# Antibody design review: Pf3 DNA-binding protein G5P

The target is G5P, a single-stranded DNA-binding protein from Pseudomonas phage Pf3. The site is a surface of strands and adjoining loops, where aromatic and aliphatic side chains lie among glutamines and charged residues.

Target sequence: MNIQITFTDSVRQGTSAKGNPYTFQEGFLHLEDKPFPLQCQFFVESVIPAGSYQVPYRINVNNGRPELAFDFKAMKRA

Starting antibody Fv: VH: QVQLVQSGAEVKKPGSSVKVSCKASGGTFSNSAISWVRQAPGQGLEWMGRIFVIVDAANYAQKFQGRVTITADKSTSTAYMELSSLRSEDTAVYYCARNPSLGVVFLDYLGYWGQGTLVTVSS VL: DIQMTQSPSSVSASVGDRVTITCRASQGIKYPRAWYQQTPGKAPKLLIYAAASRASGVPSRFSGSGSGTDFTLTISSLQPEDFATYYCQQSDMDPTTFGPGTKVDIK

Predicted complex (target, then binder):
């Protein structure tokens, strides 16, 4: 399953209290049944070049809750 | 069902500190973004800050920088907001609120709210 | 910081009326925009997210629209449970900010 995500240049980076680096990047999640995309903060391993992508995803169930797992390594420019 | 249950009302003297707790249940706490929003009597909503629990890192509104500390304890599924050097204008109801999430993707809306904690600062 | 204004600050209306609340940002914002409803003595409740999407369980009489600096919340046919204060929110940049509120009272 693929979903469209538009990443922007807006990035939050820092160091956690334990000293680990982290990156959150702004992106827009496009849903076919919604008139506007959802603004999100994506926890990413590295900054993604700004632009629109088709991103493979899976729905994992964790403690009875559905969660999206994105495969950014397999994503393609839209 | 996700629920956020906050600690009870507090009466504090000027110059002291208050620490309000927010216990999450019915959801996955470690993948949470927890915001704190206050509302003075008869006033609107004022965002104070947010913690991303997965990285244990908080961001604060500039107005509160230096006075507020937001923390989380994964073992108890509890977030905390501590406000120091209290003044009478800090009298307000303090809410915790959770951003909806899809794993490690956080929406910038406050979908779930605690019941609020009244903090009264008076001599 | 992005400042938010709301108009009107209050409105008196009857059951069945159409009510429109306008929110204006001090500078252009992208998506998302949100609206919250708050009844006295209770926590705010999310009504609209991403400018026009209704939160789960929100009746279809609530709709949102707008872009740039201006956006609106419309209640097409006011019901007794809709008498509350309504807040808009921008989350385009930290600190996220709310409008000052619009109180909807029964006439």
């Amino acid at each position: 399953m693929n979903i469209q995500i538009t990443f922007t240049d807006s990035v939050r980076q820092g160091t956690s209290a334990k000293g680990n680096p982290y990156t959150f990047q702004e992106g827009f999640l496009h849903l076919e049944d919604k008139p506007f995309p959802l603004q999100c903060q994506f926890f990413v391993e590295s900054v993604i070049p700004a632009g629109s992508y088709q991103v493979p995803y899976r729905i994992n169930v964790n403690n009875g809750r559905p969660e999206l797992a994105f495969d950014f390594k397999a994503m393609k420019r839209a | 069902q996700v629920q956020l249950v906050q600690s009870g009302a507090e009466v504090k003297k000027p110059g002291s500190s208050v620490k309000v707790s927010c216990k999450a249940s019915g959801g996955t706490f470690s993948n949470s973004a927890i915001s704190w929003v206050r509302q003075a009597p008869g006033q609107g909503l004022e965002w104070m800050g947010r913690i991303f629990v997965i990285v244990d890192a908080a961001n604060y509104a500039q107005k509160f920088q230096g006075r507020v500390t937001i923390t989380a304890d994964k073992s108890t599924s509890t977030a905390y907001m501590e406000l120091s050097s209290l003044r009478s204008e800090d009298t307000a109801v303090y809410y915790c609120a959770r951003n909806p999430s899809l794993g490690v993707v956080f929406l910038d809306y406050l979908g779930y709210w605690g019941q609020g904690t009244l903090v009264t600062v008076s001599s | 910081d992005i400042q938010m204004t709301q108009s009107p600050s209050s409105v008196s209306a009857s059951v069945g009326d159409r009510v429109t609340i306008t929110c204006r940002a001090s500078q252009g914002i992208k998506y998302p925009r949100a609206w919250y409803q708050q009844t006295p003595g209770k926590a705010p409740k999310l009504l609209i997210y991403a400018a026009a999407s209704r939160a789960s369980g929100v009746p279809s009489r609530f709709s949102g629209s707008g872009s740039g600096t201006d956006f609106t919340l419309t209640i097409s046919s006011l019901q007794p449970e809709d008498f509350a204060t309504y807040y808009c929110q921008q989350s385009d940049m930290d600190p996220t900010t709310f409008g000052p509120g619009t109180k909807v009272d029964i006439k």

Binder residues are marked heavy or light, and numbering runs sequentially along each chain. All structures and binding outcomes here are computed predictions rather than measurements. Each trial modifies the best design so far, called the parent sequence.

## Trial 1

Compared with the parent sequence, the binder carrying heavy p.Ala57Leu and p.Leu102Met shows essentially no change in predicted affinity. In CDR-H2, heavy Leu57 keeps alanine's contact with target Tyr22 and also reaches Phe24. In CDR-H3, heavy Met102 rests against target Leu68 as leucine does, suggesting that either hydrophobic side chain serves. Neither change is kept.

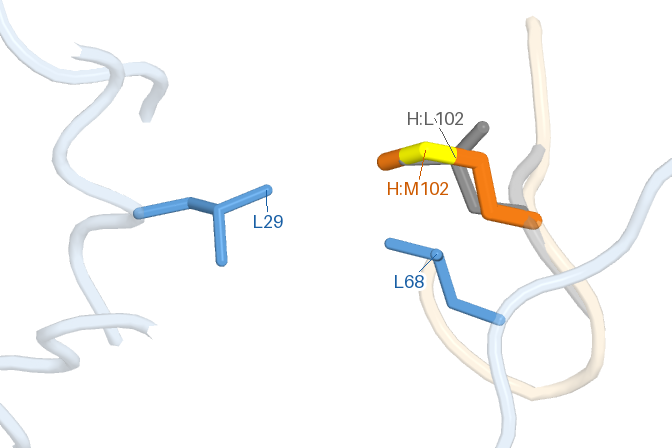
Heavy p.Leu102Met beside target Leu29 and Leu68, with the old side chain gray, the new one orange and target residues blue. In every panel, a dashed line is a polar contact in that particular model; some don't hold up in repeat predictions, and the text doesn't count them.

## Trial 2

For the heavy p.Gly27Gln and p.Val105His variant, predicted affinity declines sharply, and the binder cannot be placed reliably. In the parent sequence, heavy Gly27 only grazes target Arg65, while heavy Val105 sits against target Cys40, Phe42 and Phe70. A larger, polar histidine probably fits that hydrophobic patch poorly, though its effect is not isolated. Both changes are dropped.

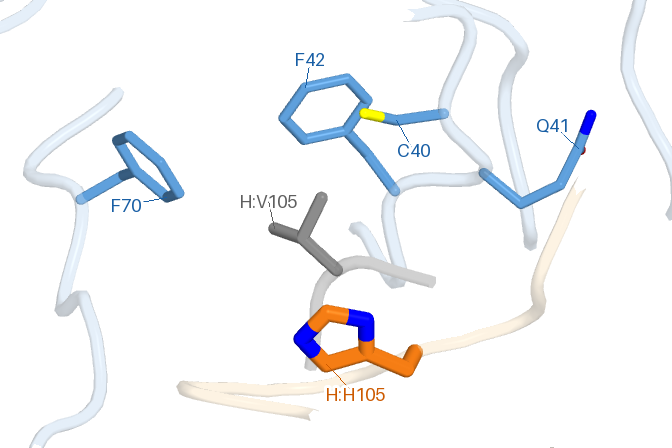
Heavy p.Val105His laid onto the parent pose, with target Cys40, Gln41, Phe42 and Phe70.

## Trial 3

Under heavy p.Leu107Ala and light p.Tyr31Ser, the modelled interface becomes neither stronger nor weaker. Heavy Ala107 gives up packing against target Leu38 and Cys40. Light Ser31 trades tyrosine's contacts with target Phe36 and Pro37 for contact with Phe28 and a hydrogen bond to Gln39. Neighbours may compensate, since heavy Tyr109 now covers target Leu38 and light Pro32 meets target Phe36. The parent sequence stays.

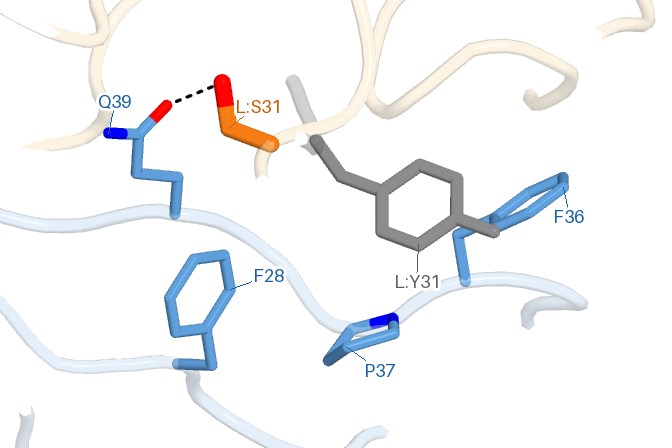
Light p.Tyr31Ser with target Phe28, Phe36, Pro37 and Gln39.

## Trial 4

Set against the parent sequence, the variant with heavy p.Phe106Tyr and light p.Met93Leu has superior predicted binding. Heavy Tyr106 preserves the ring contact with target Phe24 and the backbone hydrogen bond with Gln41. Light position 93, in CDR-L3, has no consistent contact before or after. Elsewhere, heavy Val55 gains a backbone bond with target Ala17, and heavy Leu107 loses its packing against target Cys40. These contacts do not clearly explain the gain. Both changes carry forward.

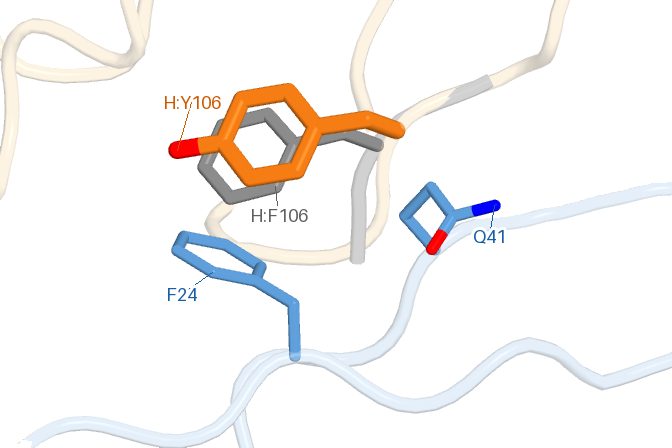
Heavy p.Phe106Tyr with target Phe24 and Gln41.

## Trial 5

Given heavy p.Asn31Arg and light p.Ala51Ile, the variant is expected to surpass the parent sequence in binding. In CDR-H1, heavy Asn31 only brushes target Glu67, whereas the longer, positive arginine forms a salt bridge with it. In CDR-L2, light Ile51 keeps alanine's contact with target Phe36 and offers more hydrophobic surface. Either could help, and both are kept.

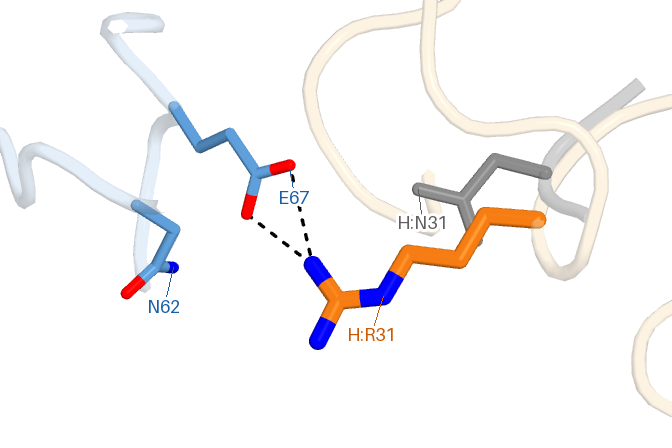
Heavy p.Asn31Arg with target Asn62 and Glu67.

## Trial 6

If the binder is given heavy p.Val104Phe and p.Asp108Asn, it is predicted to bind better. Heavy Phe104 retains the backbone bond and packing with target Phe43, now with an aromatic ring. Heavy Asn108 keeps aspartate's hydrogen bonds to target Gln39 and Gln41 while removing a negative charge near target Glu26. Fuller packing and reduced repulsion are both plausible causes. Both changes carry forward.

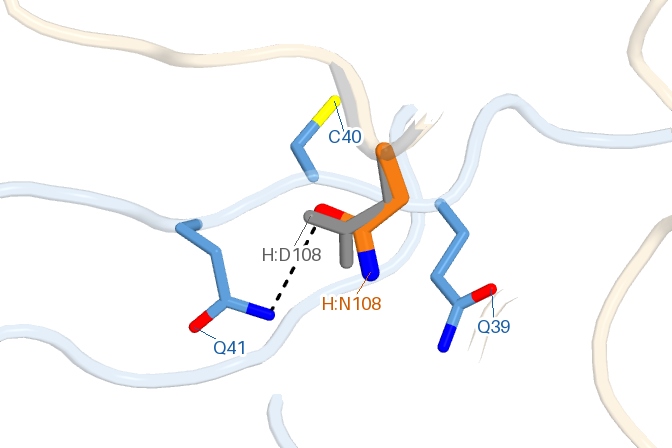
Heavy p.Asp108Asn with target Gln39, Cys40 and Gln41.

## Trial 7

Compared with the parent sequence, the binder carrying heavy p.Val55Pro and p.Asn99Gln shows a gain in predicted affinity. Heavy Pro55 loses valine's backbone bond with target Ala17 but still nestles against Tyr22, Phe24 and Phe43, and its ring may stiffen CDR-H2. Heavy Gln99 just reaches target Gln41, where asparagine has no consistent contact. Heavy Gly26 also gains a backbone hydrogen bond to target Arg65. Both changes are kept.

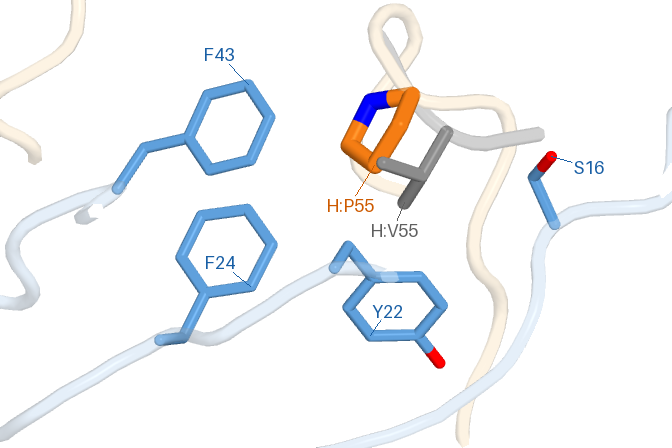
Heavy p.Val55Pro with target Ser16, Tyr22, Phe24 and Phe43.

## Trial 8

For the heavy p.Gly26Val and p.Pro55Gly variant, computed affinity declines. Heavy Val26 loses the backbone bond to target Arg65. Heavy Gly55, lacking a side chain, gives up the aromatic cluster and only skims target Ser16 and Tyr22. Either loss could matter, even though heavy Ile54 now meets target Phe43. Neither change is kept.

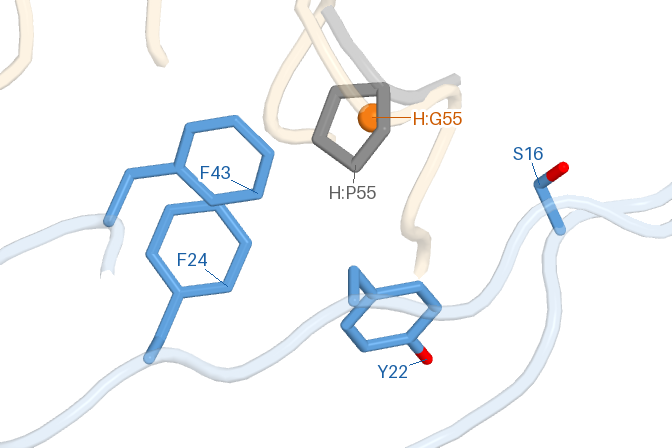
Heavy p.Pro55Gly with target Ser16, Tyr22, Phe24 and Phe43.

## Trial 9

Under the reversions heavy p.Pro55Val and light p.Leu93Met, the modelled interface becomes weaker. Heavy Val55 keeps the aromatic contacts and recovers its bond with target Ala17. Light Leu93 by now lies against target Ser10, Val11, Arg12 and Gln41, and methionine exchanges Ser10 for Phe24. The cost may arise elsewhere, as heavy Gly26 loses its bond to target Arg65 and heavy Arg31 its packing against target Glu67. The parent sequence stays.

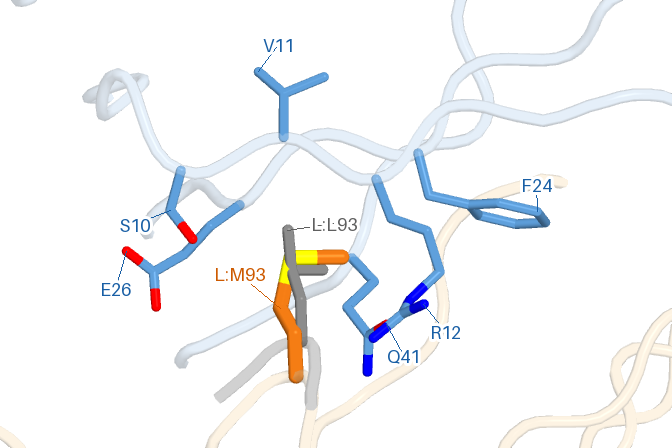
Light p.Leu93Met with target Ser10, Val11, Arg12, Phe24, Glu26 and Gln41.

## Trial 10

Set against the parent sequence, the variant with heavy p.Gly26Asn and light p.Leu93Val has inferior predicted binding. Heavy Asn26 preserves the backbone bond to target Arg65. Light Val93 holds none of leucine's contacts, perhaps because it is too short, and light Arg33 and Ser91 both lose contacts with target Gln39. Both changes are dropped.

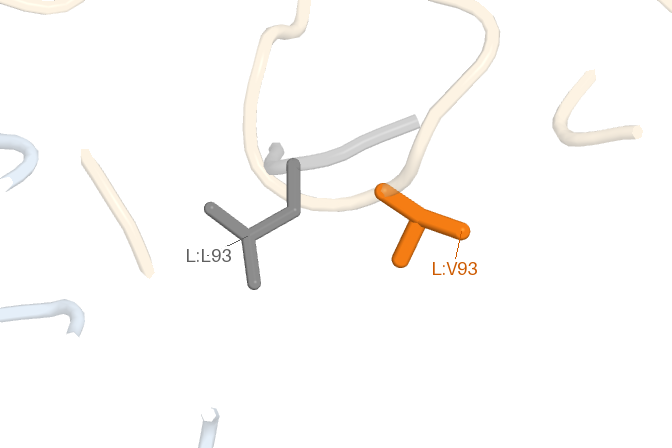
Light p.Leu93Val, with the old binder laid onto the new pose and no target residue near enough to draw.

## Trial 11

Given heavy p.Asn59Glu and p.Tyr106His, the variant is expected to fall short of the parent sequence in binding. Heavy Glu59 turns a packing contact with target Arg12 into a salt bridge. Heavy His106 keeps the backbone bond with target Gln41 but leaves Phe24, and heavy Phe104 loses its backbone bond with target Phe43. A looser CDR-H3 may outweigh the new charge pair. Neither change is kept.

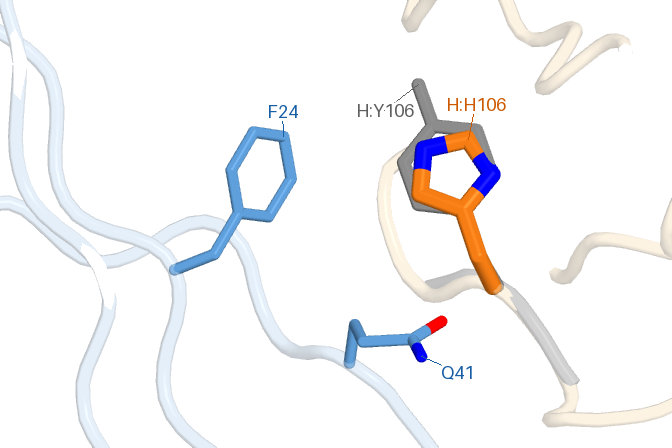
Heavy p.Tyr106His with target Phe24 and Gln41.

## Trial 12

If the binder is given heavy p.Leu102Arg and p.Leu107Gly, it is predicted to bind far worse. Packing of heavy Leu102 against target Leu68, and of heavy Leu107 against target Cys40, gives way to glancing contacts. Arginine brings charge to a hydrophobic spot, and glycine may loosen the loop more than the alanine tolerated in trial 3. Both changes are dropped.

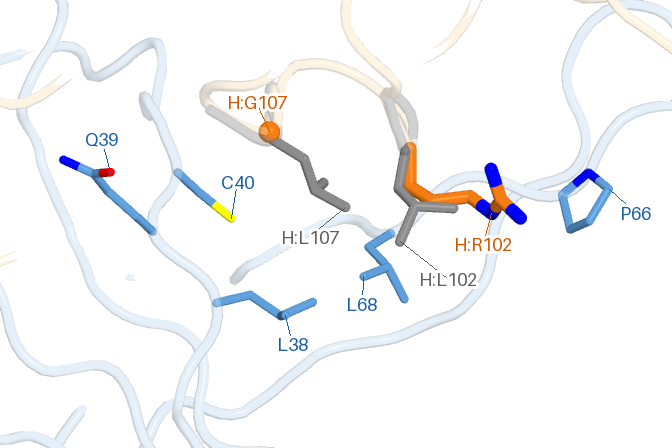
Heavy p.Leu102Arg and p.Leu107Gly with target Leu38, Gln39, Cys40, Pro66 and Leu68.

## Trial 13

Compared with the parent sequence, the binder carrying heavy p.Arg31Lys and light p.Ala52Phe shows a loss of predicted affinity. Heavy Lys31 retains the salt bridge with target Glu67, and light Phe52 adds target Pro35 to the existing Phe36 contact. These direct contacts do not explain the decline, although contacts shift around target Gln39 and Cys40. The parent sequence stays.

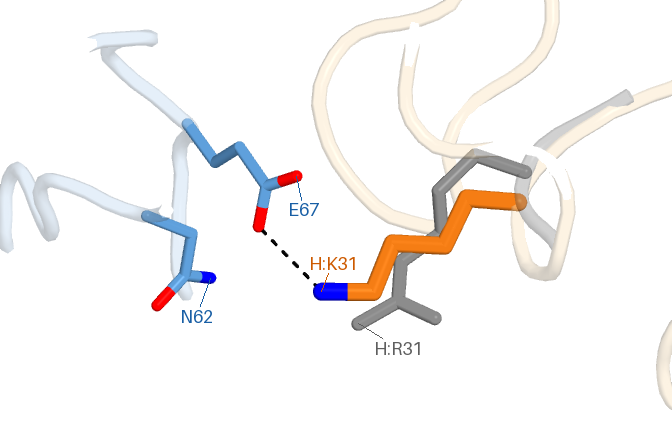
Heavy p.Arg31Lys with target Asn62 and Glu67.

## Trial 14

For the variant with heavy p.Phe104Gly and light p.Arg33Leu, computed affinity declines steeply. Heavy Gly104 keeps the backbone bond with target Phe43 but has no side chain to lay against its ring. In CDR-L1, light Leu33 loses arginine's packing against target Phe28 and Gln39. Either loss of surface could contribute, and neither change is kept.

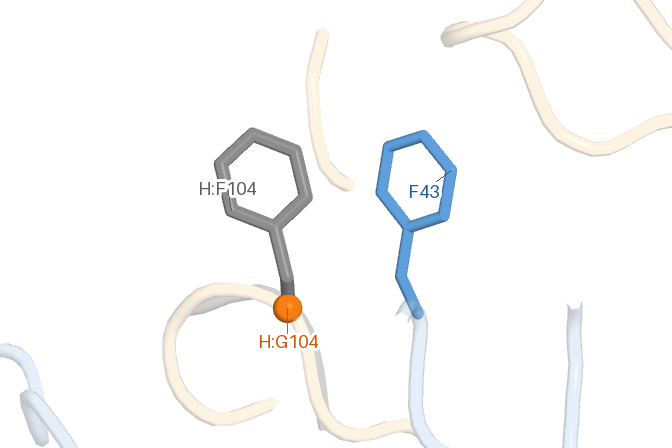
Heavy p.Phe104Gly with target Phe43.

## Trial 15

Under heavy p.Ala33Asp and light p.Arg33Leu, the modelled interface becomes much weaker. Heavy position 33 has no consistent target contact in either form. Light Leu33 again leaves target Phe28 and Gln39, and heavy Asn108 loses its backbone bond with target Gln39. Two large declines sharing the light change cast suspicion on it, but neither isolates it. Both changes are dropped.

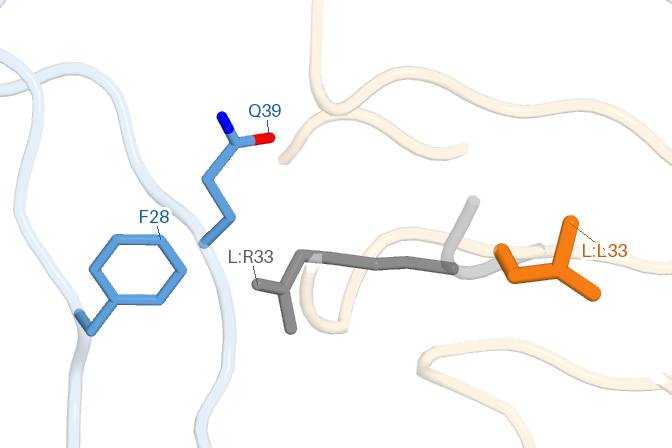
Light p.Arg33Leu with target Phe28 and Gln39.

## Trial 16

Set against the parent sequence, the heavy p.Thr28Asn and p.Ser32Ala variant is practically indistinguishable in predicted binding. Heavy Asn28, like threonine, only skims target Asn62 and Arg65, and now brushes Glu67. Heavy position 32 stays without a regular partner. Both CDR-H1 side chains appear peripheral, and the parent sequence stays.

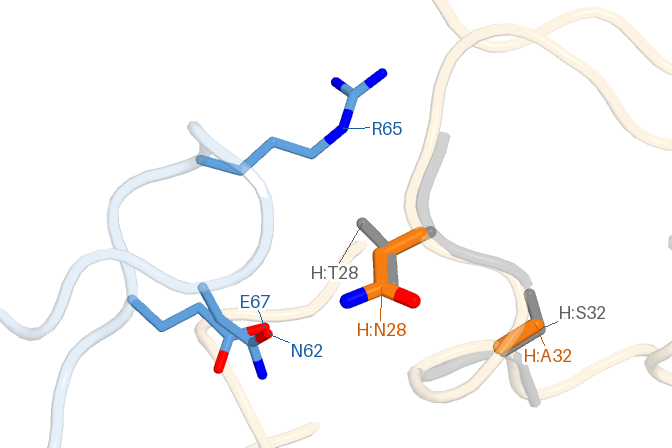
Heavy p.Thr28Asn and p.Ser32Ala with target Asn62, Arg65 and Glu67.

## Trial 17

Given heavy p.Tyr106Ile and light p.Ile51Arg, the variant is expected to fall far short of the parent sequence in binding. Heavy Ile106, like histidine earlier, keeps the backbone bond with target Gln41 but loses Phe24, suggesting that this contact needs a six-membered aromatic ring. Light Arg51 still meets target Phe36 but puts a charge in a hydrophobic contact. Neither change is kept.

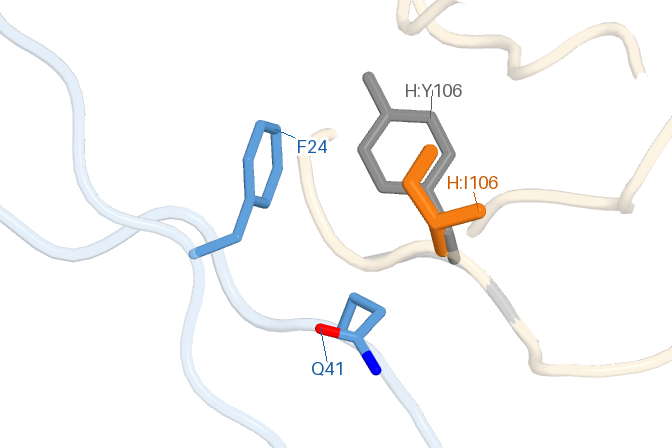
Heavy p.Tyr106Ile with target Phe24 and Gln41.

## Trial 18

If the binder is given heavy p.Arg50Pro and light p.Leu93Arg, it is predicted to bind worse. Heavy Pro50 removes a positive charge near target Arg12, but may distort the base of CDR-H2. Light Arg93 loses leucine's contacts with target Ser10, Val11, Arg12 and Gln41, possibly through repulsion from that same Arg12. Both changes are dropped.

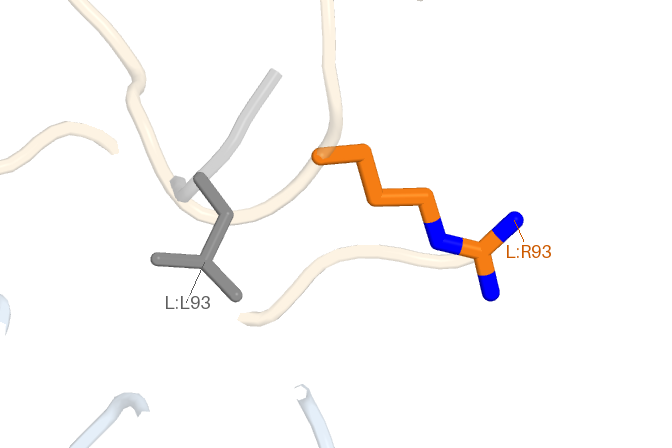
Light p.Leu93Arg, with the old binder laid onto the new pose and no target residue near enough to draw.

## The best design and what the target wants

The best design comes from trial 7 and carries the changes from trials 4 through 7. Its interface is confidently modelled, and its predicted binding is far better than that of the starting Fv.

Final sequence: VH: QVQLVQSGAEVKKPGSSVKVSCKASGGTFSRSAISWVRQAPGQGLEWMGRIFVIPDAANYAQKFQGRVTITADKSTSTAYMELSSLRSEDTAVYYCARQPSLGFVYLNYLGYWGQGTLVTVSS VL: DIQMTQSPSSVSASVGDRVTITCRASQGIKYPRAWYQQTPGKAPKLLIYAIASRASGVPSRFSGSGSGTDFTLTISSLQPEDFATYYCQQSDLDPTTFGPGTKVDIK

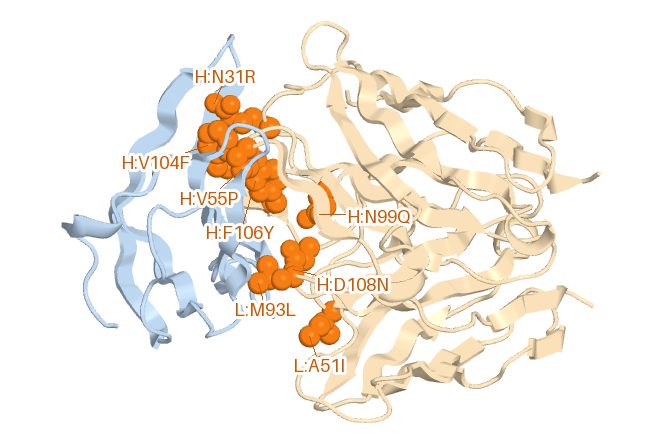
The final complex, with the target pale blue, the binder pale orange and side chains that differ from the start as orange spheres.

The predictions favor a CDR-H3 that pairs with a target strand, through backbone bonds from heavy 104, 106 and 108 to target Phe43, Gln41 and Gln39. Because changes come in pairs, side-chain preferences remain inferences. They point to aromatic heavy Phe104 and Tyr106 against target Phe43 and Phe24, compact hydrophobic heavy Val105 against target Cys40, Phe42 and Phe70, leucine or methionine at heavy 102, and neutral heavy Asn108 near target Glu26.

Around this core, the models favor heavy Pro55 in the aromatic cluster, heavy Arg31 opposite target Glu67, and the backbone bond from heavy Gly26 to target Arg65. They also favor light Ile51 on target Phe36, light Arg33 across target Phe28 and Gln39, and light Leu93 beside target Arg12.

The predictions argue against glycine at heavy 55, 104 or 107, histidine at heavy 105 or 106, isoleucine at heavy 106, leucine at light 33, and arginine in place of hydrophobic contacts. Preserving the packing and strand pairing appears to matter more than adding a contact or salt bridge at the edge.